# Editing an antibody Fv against a Pedobacter DUF3168 domain-containing protein

The target is a DUF3168 domain-containing protein from Pedobacter.

Target sequence: MSYSSIEIVNVLNQTIANSILMSDAQRPNGSIYKDERPTGSVLEDLVILALSFDREDVQQGVLKLNIYVPNLVFPDRPEDKYLPDTVRMLYLSRLANTALGEGEEIWDPSGKFCFEILMDKIEHNEAREHYVSFDIQFYAIN

Starting Fv, numbered sequentially along each chain: VH: QVQLQQPGTELVKPGASVKLSCKASGYTFTSHWMHWVKQRPGQGLEWIGHINPRYDVTNYNEKFKRMATLTVDKSSSTAYMQLSSLTSEDSAVYYCAREEKERINAMAYWGQGTSVTVSS VL: EIQMTQTTSSLSASLGDRVTISCRASQDIDRYLNWYQQKPDGTVKLLIYYTNSLQSGVPSRFSGSGSGTDYSLTISNLEQEDIATYFCQQQFDLPLTFGGGTKLEIK

Predicted starting complex, target first:
Amino acid sequence: MSYSSIEIVNVLNQTIANSILMSDAQRPNGSIYKDERPTGSVLEDLVILALSFDREDVQQGVLKLNIYVPNLVFPDRPEDKYLPDTVRMLYLSRLANTALGEGEEIWDPSGKFCFEILMDKIEHNEAREHYVSFDIQFYAIN
Amino acid sequence: QVQLQQPGTELVKPGASVKLSCKASGYTFTSHWMHWVKQRPGQGLEWIGHINPRYDVTNYNEKFKRMATLTVDKSSSTAYMQLSSLTSEDSAVYYCAREEKERINAMAYWGQGTSVTVSS
Amino acid sequence: EIQMTQTTSSLSASLGDRVTISCRASQDIDRYLNWYQQKPDGTVKLLIYYTNSLQSGVPSRFSGSGSGTDYSLTISNLEQEDIATYFCQQQFDLPLTFGGGTKLEIK
Repeated sequence: MSYSSIEIVNVLNQTIANSILMSDAQRPNGSIYKDERPTGSVLEDLVILALSFDREDVQQGVLKLNIYVPNLVFPDRPEDKYLPDTVRMLYLSRLANTALGEGEEIWDPSGKFCFEILMDKIEHNEAREHYVSFDIQFYAIN
Repeated sequence: QVQLQQPGTELVKPGASVKLSCKASGYTFTSHWMHWVKQRPGQGLEWIGHINPRYDVTNYNEKFKRMATLTVDKSSSTAYMQLSSLTSEDSAVYYCAREEKERINAMAYWGQGTSVTVSS
Repeated sequence: EIQMTQTTSSLSASLGDRVTISCRASQDIDRYLNWYQQKPDGTVKLLIYYTNSLQSGVPSRFSGSGSGTDYSLTISNLEQEDIATYFCQQQFDLPLTFGGGTKLEIK
């Protein structure tokens, strides 16, 4: 029997929660959410999305991890509110790479779920909020 | 308003264990990491570790990892620290402290501390 | 782990004085440095975070400065309620570590 998207997302959620990404002294100050973060959040939230998966004996698919970083604030130029904080984004990107295997596969404690970062890039949404976006390959053994 | 309520004193025999409580109120308990800090007279403050109440995730100062265990009870909004195999060196005041969301690892709210005395 | 050193363990000053308390880290901590006040009754308050940012409700006579390994807390116009022990704390790396404290007394 294959795993649901919710089950896979829950495993990645707990994997991240147990990792250096959330235990580092300079960790993101937000929380981990599935699909959406709270409207109007100004915190460095993590959002996990399920993009695709199959229902084979070795189930596989792609998850997305978005790490939000507030735009730069200029007290003397409040109109400049859409500039990304690329220094902070770089730090959190490196931390996430470390947490998720440094370019190699990582396994959950059960040995049934495997994750690997495929790529990352800086993106923004319609509200001009910036985030680092990771595409994460997963494998699940039934 | 944020409050962290700790019992004032605990008397413990050497070799025994104690479970210290920190009852939180005035905020959403699962939204903030909780820290524990030890203070012996004349030795200053030592960070023991912290716990994320949402995920039950802990990080410990290696010095305390073999004797301290951090847990939470979400239903009562209470953080706990169990100290085991106590010696006279463990006689100290133990604080719980909560950070702000925006300013991680800066302990903005402190309990009054529990004075633990280990004596025979 | 990062060692935090406050070489002055005790300091006496008069009301109205300007007092500076020093703190040194064993490595560069990139301004990830907080200051705490502990009153004689044991009550602990965060005064300053990230070197020079004032915690809400803290009087403006408290200020912080520093970079790299060297940091300081300054109290201008010293008041009776400032009798306390002051601790620095780094948040650059785990374990979080504190300085040994500087006890401030009024002459």

All structures and effects on binding are a model's predictions, presumably reasonable but never measured.

## The CDR3 loops and VH position 57

The first mutant has lysine in place of VH Arg103, a CDR-H3 residue with no steady target contact. The predicted interaction with the target suffers badly. Lysine keeps the charge and likewise makes no steady contact, so the interface does not explain the loss.

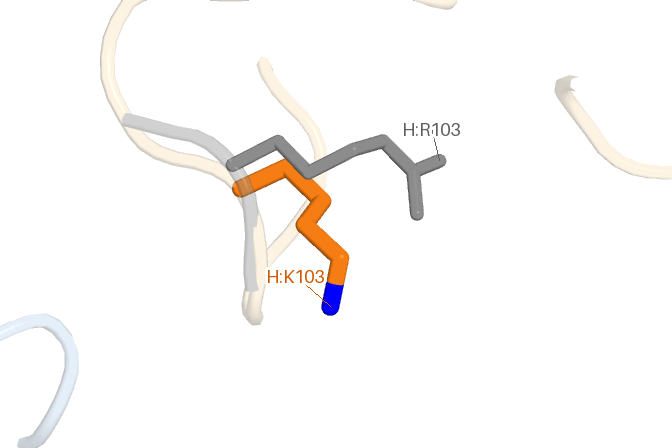
Lysine in place of VH Arg103, with no target residue near enough to draw; close-ups show old side chains gray, new ones orange and target residues blue. Dashes in these pictures mark polar contacts in a single prediction; the text counts only contacts that most of the models share.

The next edit puts lysine in place of VL Leu94, which rests against target Ala25 from CDR-L3. This mutant probably binds much worse than the incumbent, still the starting design. It cannot be placed reliably on the target. In these surroundings, a charged side chain may be a poor substitute for a small hydrophobic contact.

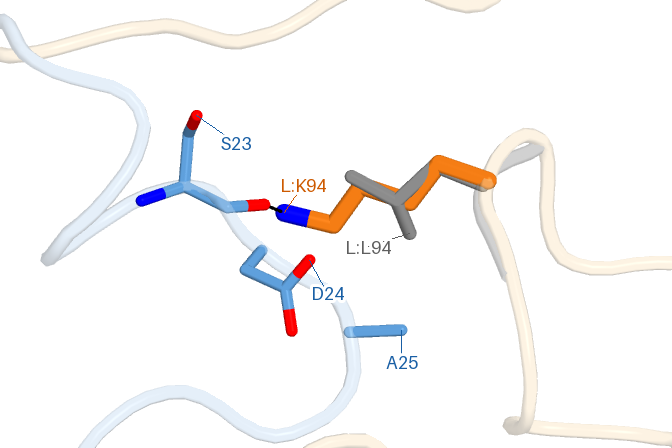
Lysine in place of VL Leu94, with target Ser23, Asp24 and Ala25.

Isoleucine in place of VH Val57 comes with alanine in place of VL Phe92. The valine lies against Ala17 and Asn18 in a target helix, and the phenylalanine's backbone hydrogen-bonds to target Gln26. With both edits present, predicted binding appears diminished. Ala92 keeps the backbone bond, while Ile57 touches Ala17 but loses Asn18. Extra bulk may fit poorly against the helix, though removing the aromatic ring could also be responsible.

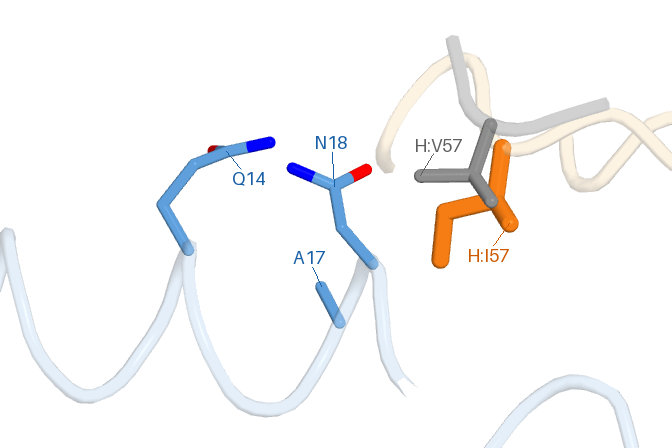
Isoleucine in place of VH Val57, with target Gln14, Ala17 and Asn18.

Another mutant has leucine in place of VH Val57 and isoleucine in place of VH Glu99, exchanging both the helix contact and a glutamate that forms a salt bridge with target Arg27. With these in place, predicted binding falls steeply, and no dependable pose emerges. Isoleucine cannot pair with the arginine's charge, which is a plausible cause, but the leucine's effect cannot be separated out.

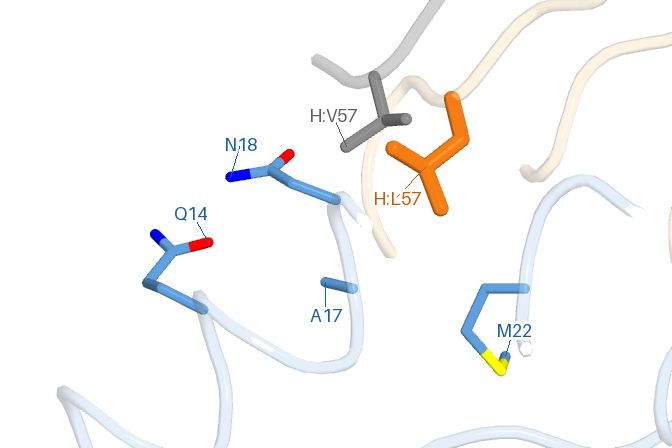
Leucine in place of VH Val57, with target Gln14, Ala17, Asn18 and Met22.

Aspartate in place of VH Glu100 shortens a CDR-H3 side chain that has no consistent contact with the target. The bottom line is poorer predicted binding. Aspartate makes no steady contact either, so any cause is probably indirect, perhaps a change in loop shape.

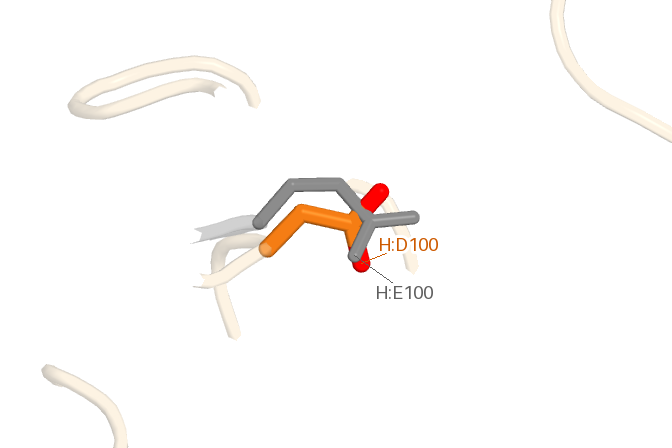
Aspartate in place of VH Glu100, with no target residue close enough to show.

Tyrosine in place of VH Asn105 is paired with leucine in place of VL Phe92. The asparagine hydrogen-bonds to the backbone of target Ala25, next to the Gln26 held by the phenylalanine's backbone. When these edits are applied, binding should weaken greatly. The modelled arrangement becomes uncertain. A tyrosine ring may be too large to reproduce asparagine's close polar contact, although leucine may share the blame.

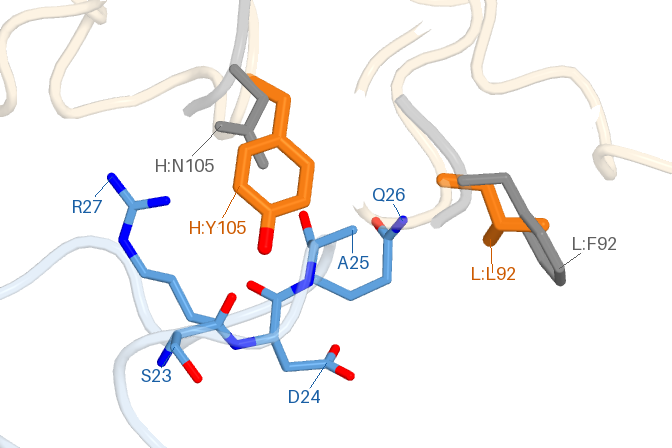
Tyrosine in place of VH Asn105 and leucine in place of VL Phe92, overlaid on the incumbent's pose with target Ser23 through Arg27.

## CDR-H2 and its surroundings

The next mutant carries tyrosine in place of VH His50, which only grazes target Arg27, and tyrosine in place of VL Phe92, the backbone partner of target Gln26. The predicted interaction suffers heavily, and the model settles on no trustworthy complex. A larger ring at VH position 50 might crowd the area around Arg27, but this pair alone cannot show which edit matters.

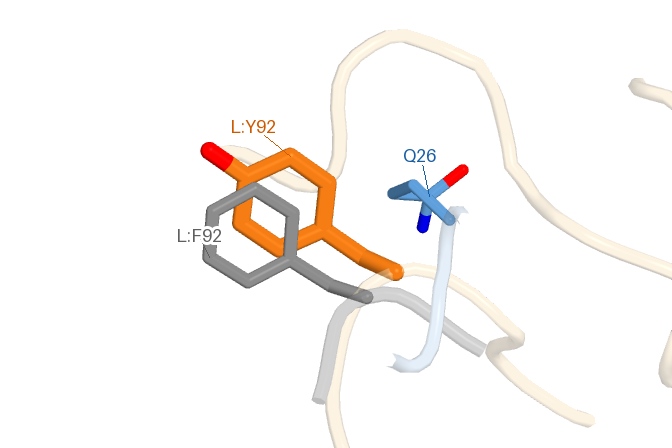
Tyrosine in place of VL Phe92, with target Gln26.

Asparagine in place of VH Tyr55 replaces a residue that packs against the target's helical Ala17 and strand residue Ile32, and hydrogen-bonds to the Ile32 backbone. The mutant probably binds far worse. Its position on the target is unresolved. Asparagine presumably lacks the reach and broad surface needed to span helix and strand.

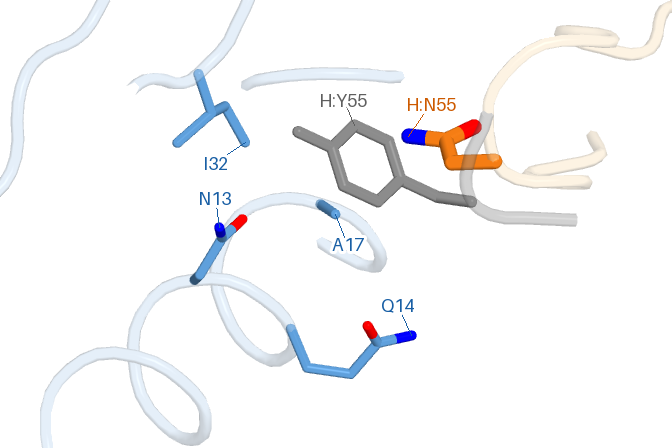
Asparagine in place of VH Tyr55, with target Asn13, Gln14, Ala17 and Ile32.

Glutamate in place of VH Arg54 reverses the charge of a residue that brushes target Ser31 and Ile32. In its presence, predicted binding appears enhanced, and this mutant becomes the incumbent. Glu54 has no steady target contact, so no new bond explains the gain. Longer-range electrostatics or removal of an awkward arginine could contribute.

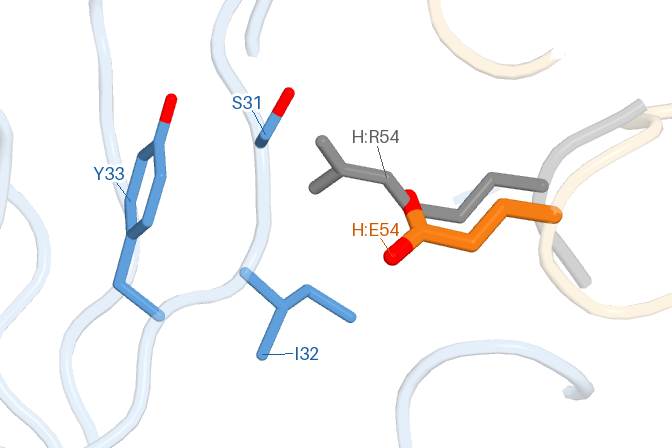
Glutamate in place of VH Arg54, with target Ser31, Ile32 and Tyr33.

## Around target Gln26 and Arg27

Phenylalanine in place of VL Tyr32 accompanies tyrosine in place of VL Phe92. In the incumbent, both residues pack against target Gln26, and Phe92 also makes its backbone bond. With the rings swapped, predicted binding stays about level, and the incumbent is retained. Phe32 still touches Gln26, while Tyr92 keeps the bond but loses the packing. This tolerance points toward VH Tyr50 as the earlier problem, although the background now differs.

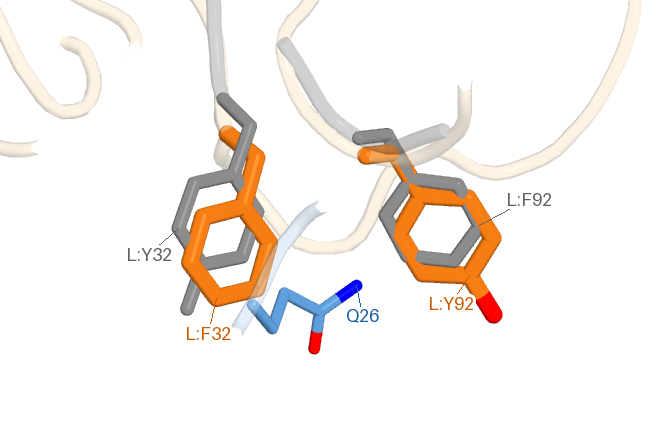
Phenylalanine in place of VL Tyr32 and tyrosine in place of VL Phe92, with target Gln26.

Tyrosine in place of VH Trp33 is combined with lysine in place of VL Leu94. The tryptophan, in CDR-H1, lies against target Arg27, and the leucine against target Ala25. The net result is improved predicted binding, and both edits join Glu54 in the incumbent. Both packing contacts survive, while Tyr33 adds a hydrogen bond to the backbone of target Met22 and Lys94 adds one to that of Ser23. These bonds may secure the target's backbone more firmly. Because the same lysine fares badly alone in the starting design, its value seems to depend on context, and neither edit can take sole credit.

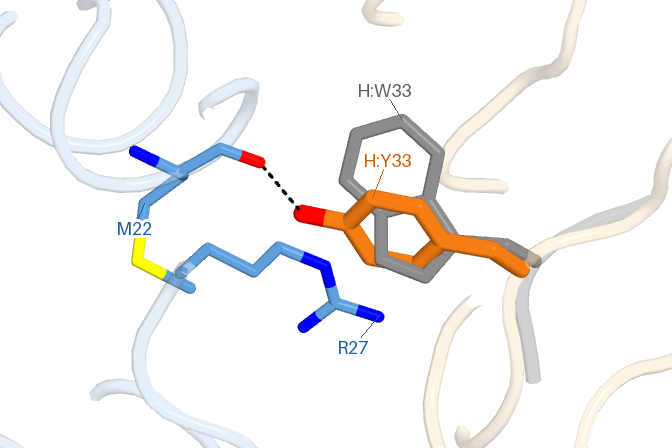
Tyrosine in place of VH Trp33, with target Met22 and Arg27.

Tryptophan in place of VH Asn105 and glycine in place of VL Gln91 alter the residues that hydrogen-bond to target Ala25 and Gln26, respectively. With these edits applied, binding should weaken sharply. No credible pose is found, and the incumbent stands. Both aromatic replacements of Asn105 thus occur in much poorer mutants, consistent with limited room, but neither is tested alone. Glycine could also loosen CDR-L3.

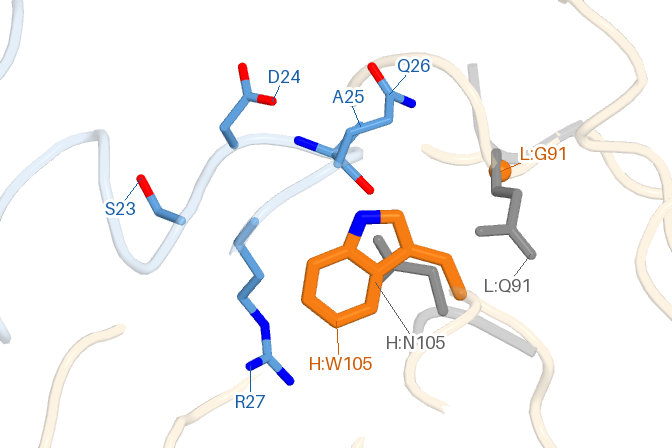
Tryptophan in place of VH Asn105 and glycine in place of VL Gln91, superposed on the incumbent's pose with target Ser23 through Arg27.

## Beside target Asn18 and Asn29

Alanine in place of VH Val57 trims a side chain that now rests on target Asn18. The predicted interaction benefits, and the edit is carried forward. Ala57 only skims target Ala17 and Asn18, but VH His50 now packs against target Ser23, and the backbone of VH Tyr55 hydrogen-bonds to target Gln14. The smaller residue may let CDR-H2 settle closer, which also fits the poorer mutants containing isoleucine or leucine here.

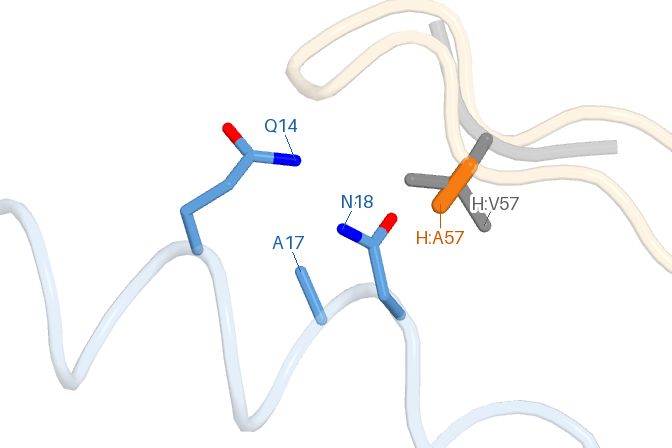
Alanine in place of VH Val57, with target Gln14, Ala17 and Asn18.

Valine in place of VH Ile104 shortens a CDR-H3 residue lying against target Arg27 and Asn29. This mutant probably binds about as well as the incumbent, and the edit is not kept. Valine preserves both contacts, suggesting that isoleucine's extra carbon matters little. VH Tyr33 gains a hydrogen bond to target Arg27, without an evident overall benefit.

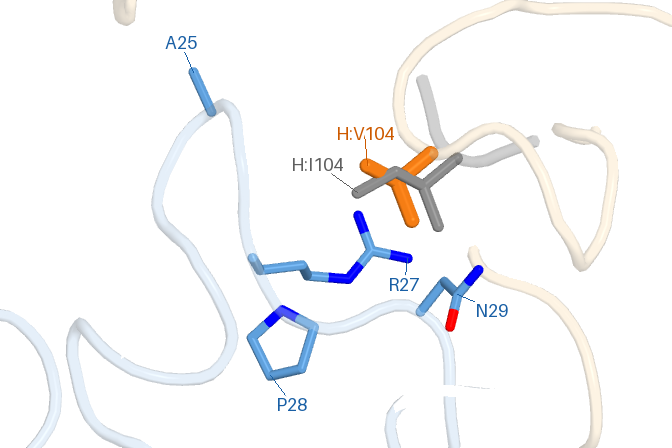
Valine in place of VH Ile104, with target Ala25, Arg27, Pro28 and Asn29.

## What the target wants

The best design carries VH Tyr33, Glu54 and Ala57 together with VL Lys94. It is predicted to bind far better than the starting Fv, with a confidently modelled interface.

Final Fv: VH: QVQLQQPGTELVKPGASVKLSCKASGYTFTSHYMHWVKQRPGQGLEWIGHINPEYDATNYNEKFKRMATLTVDKSSSTAYMQLSSLTSEDSAVYYCAREEKERINAMAYWGQGTSVTVSS VL: EIQMTQTTSSLSASLGDRVTISCRASQDIDRYLNWYQQKPDGTVKLLIYYTNSLQSGVPSRFSGSGSGTDYSLTISNLEQEDIATYFCQQQFDKPLTFGGGTKLEIK

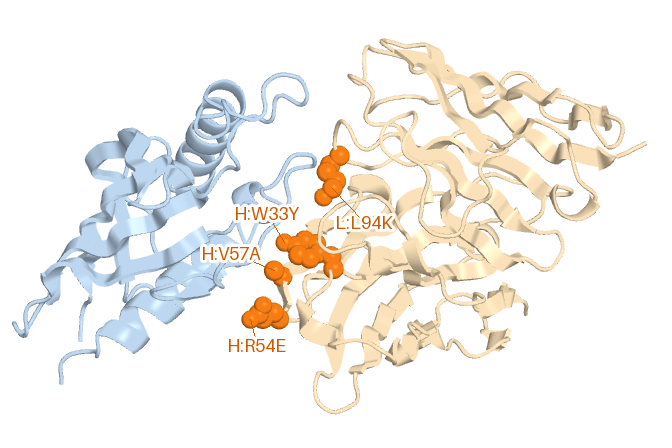
The whole final complex, with the target pale blue, the binder pale orange and side chains that differ from the start as orange spheres.

The predictions favor a binder that surrounds the target loop from Ala25 to Asn29. Target Arg27 takes an acidic partner at VH Glu99, an aromatic ring at VH position 33, and a branched aliphatic residue, isoleucine or valine, at VH position 104. Target Gln26 is held by the backbones of VL residues 91 and 92 and by a ring at VL position 32. Compact, polar VH Asn105 bonds to the target's Ala25 backbone, while VH Tyr33 and VL Lys94, favored as a pair, reach the backbones of target Met22 and Ser23.

Across the target's helix and strand, the predictions favor a large aromatic, VH Tyr55, beside a small residue, VH Ala57, with glutamate preferred to arginine at VH position 54. VH Lys101 completes the site by bonding to target Ser31 and resting on Leu43.

They argue against shrinking VH Tyr55 and, less certainly because the edits are paired, against losing the Glu99 charge or adding bulk at VH positions 50, 57 and 105. VH Arg103 and Glu100 are also best left alone: even conservative edits there lower predicted binding, although neither residue steadily touches the target.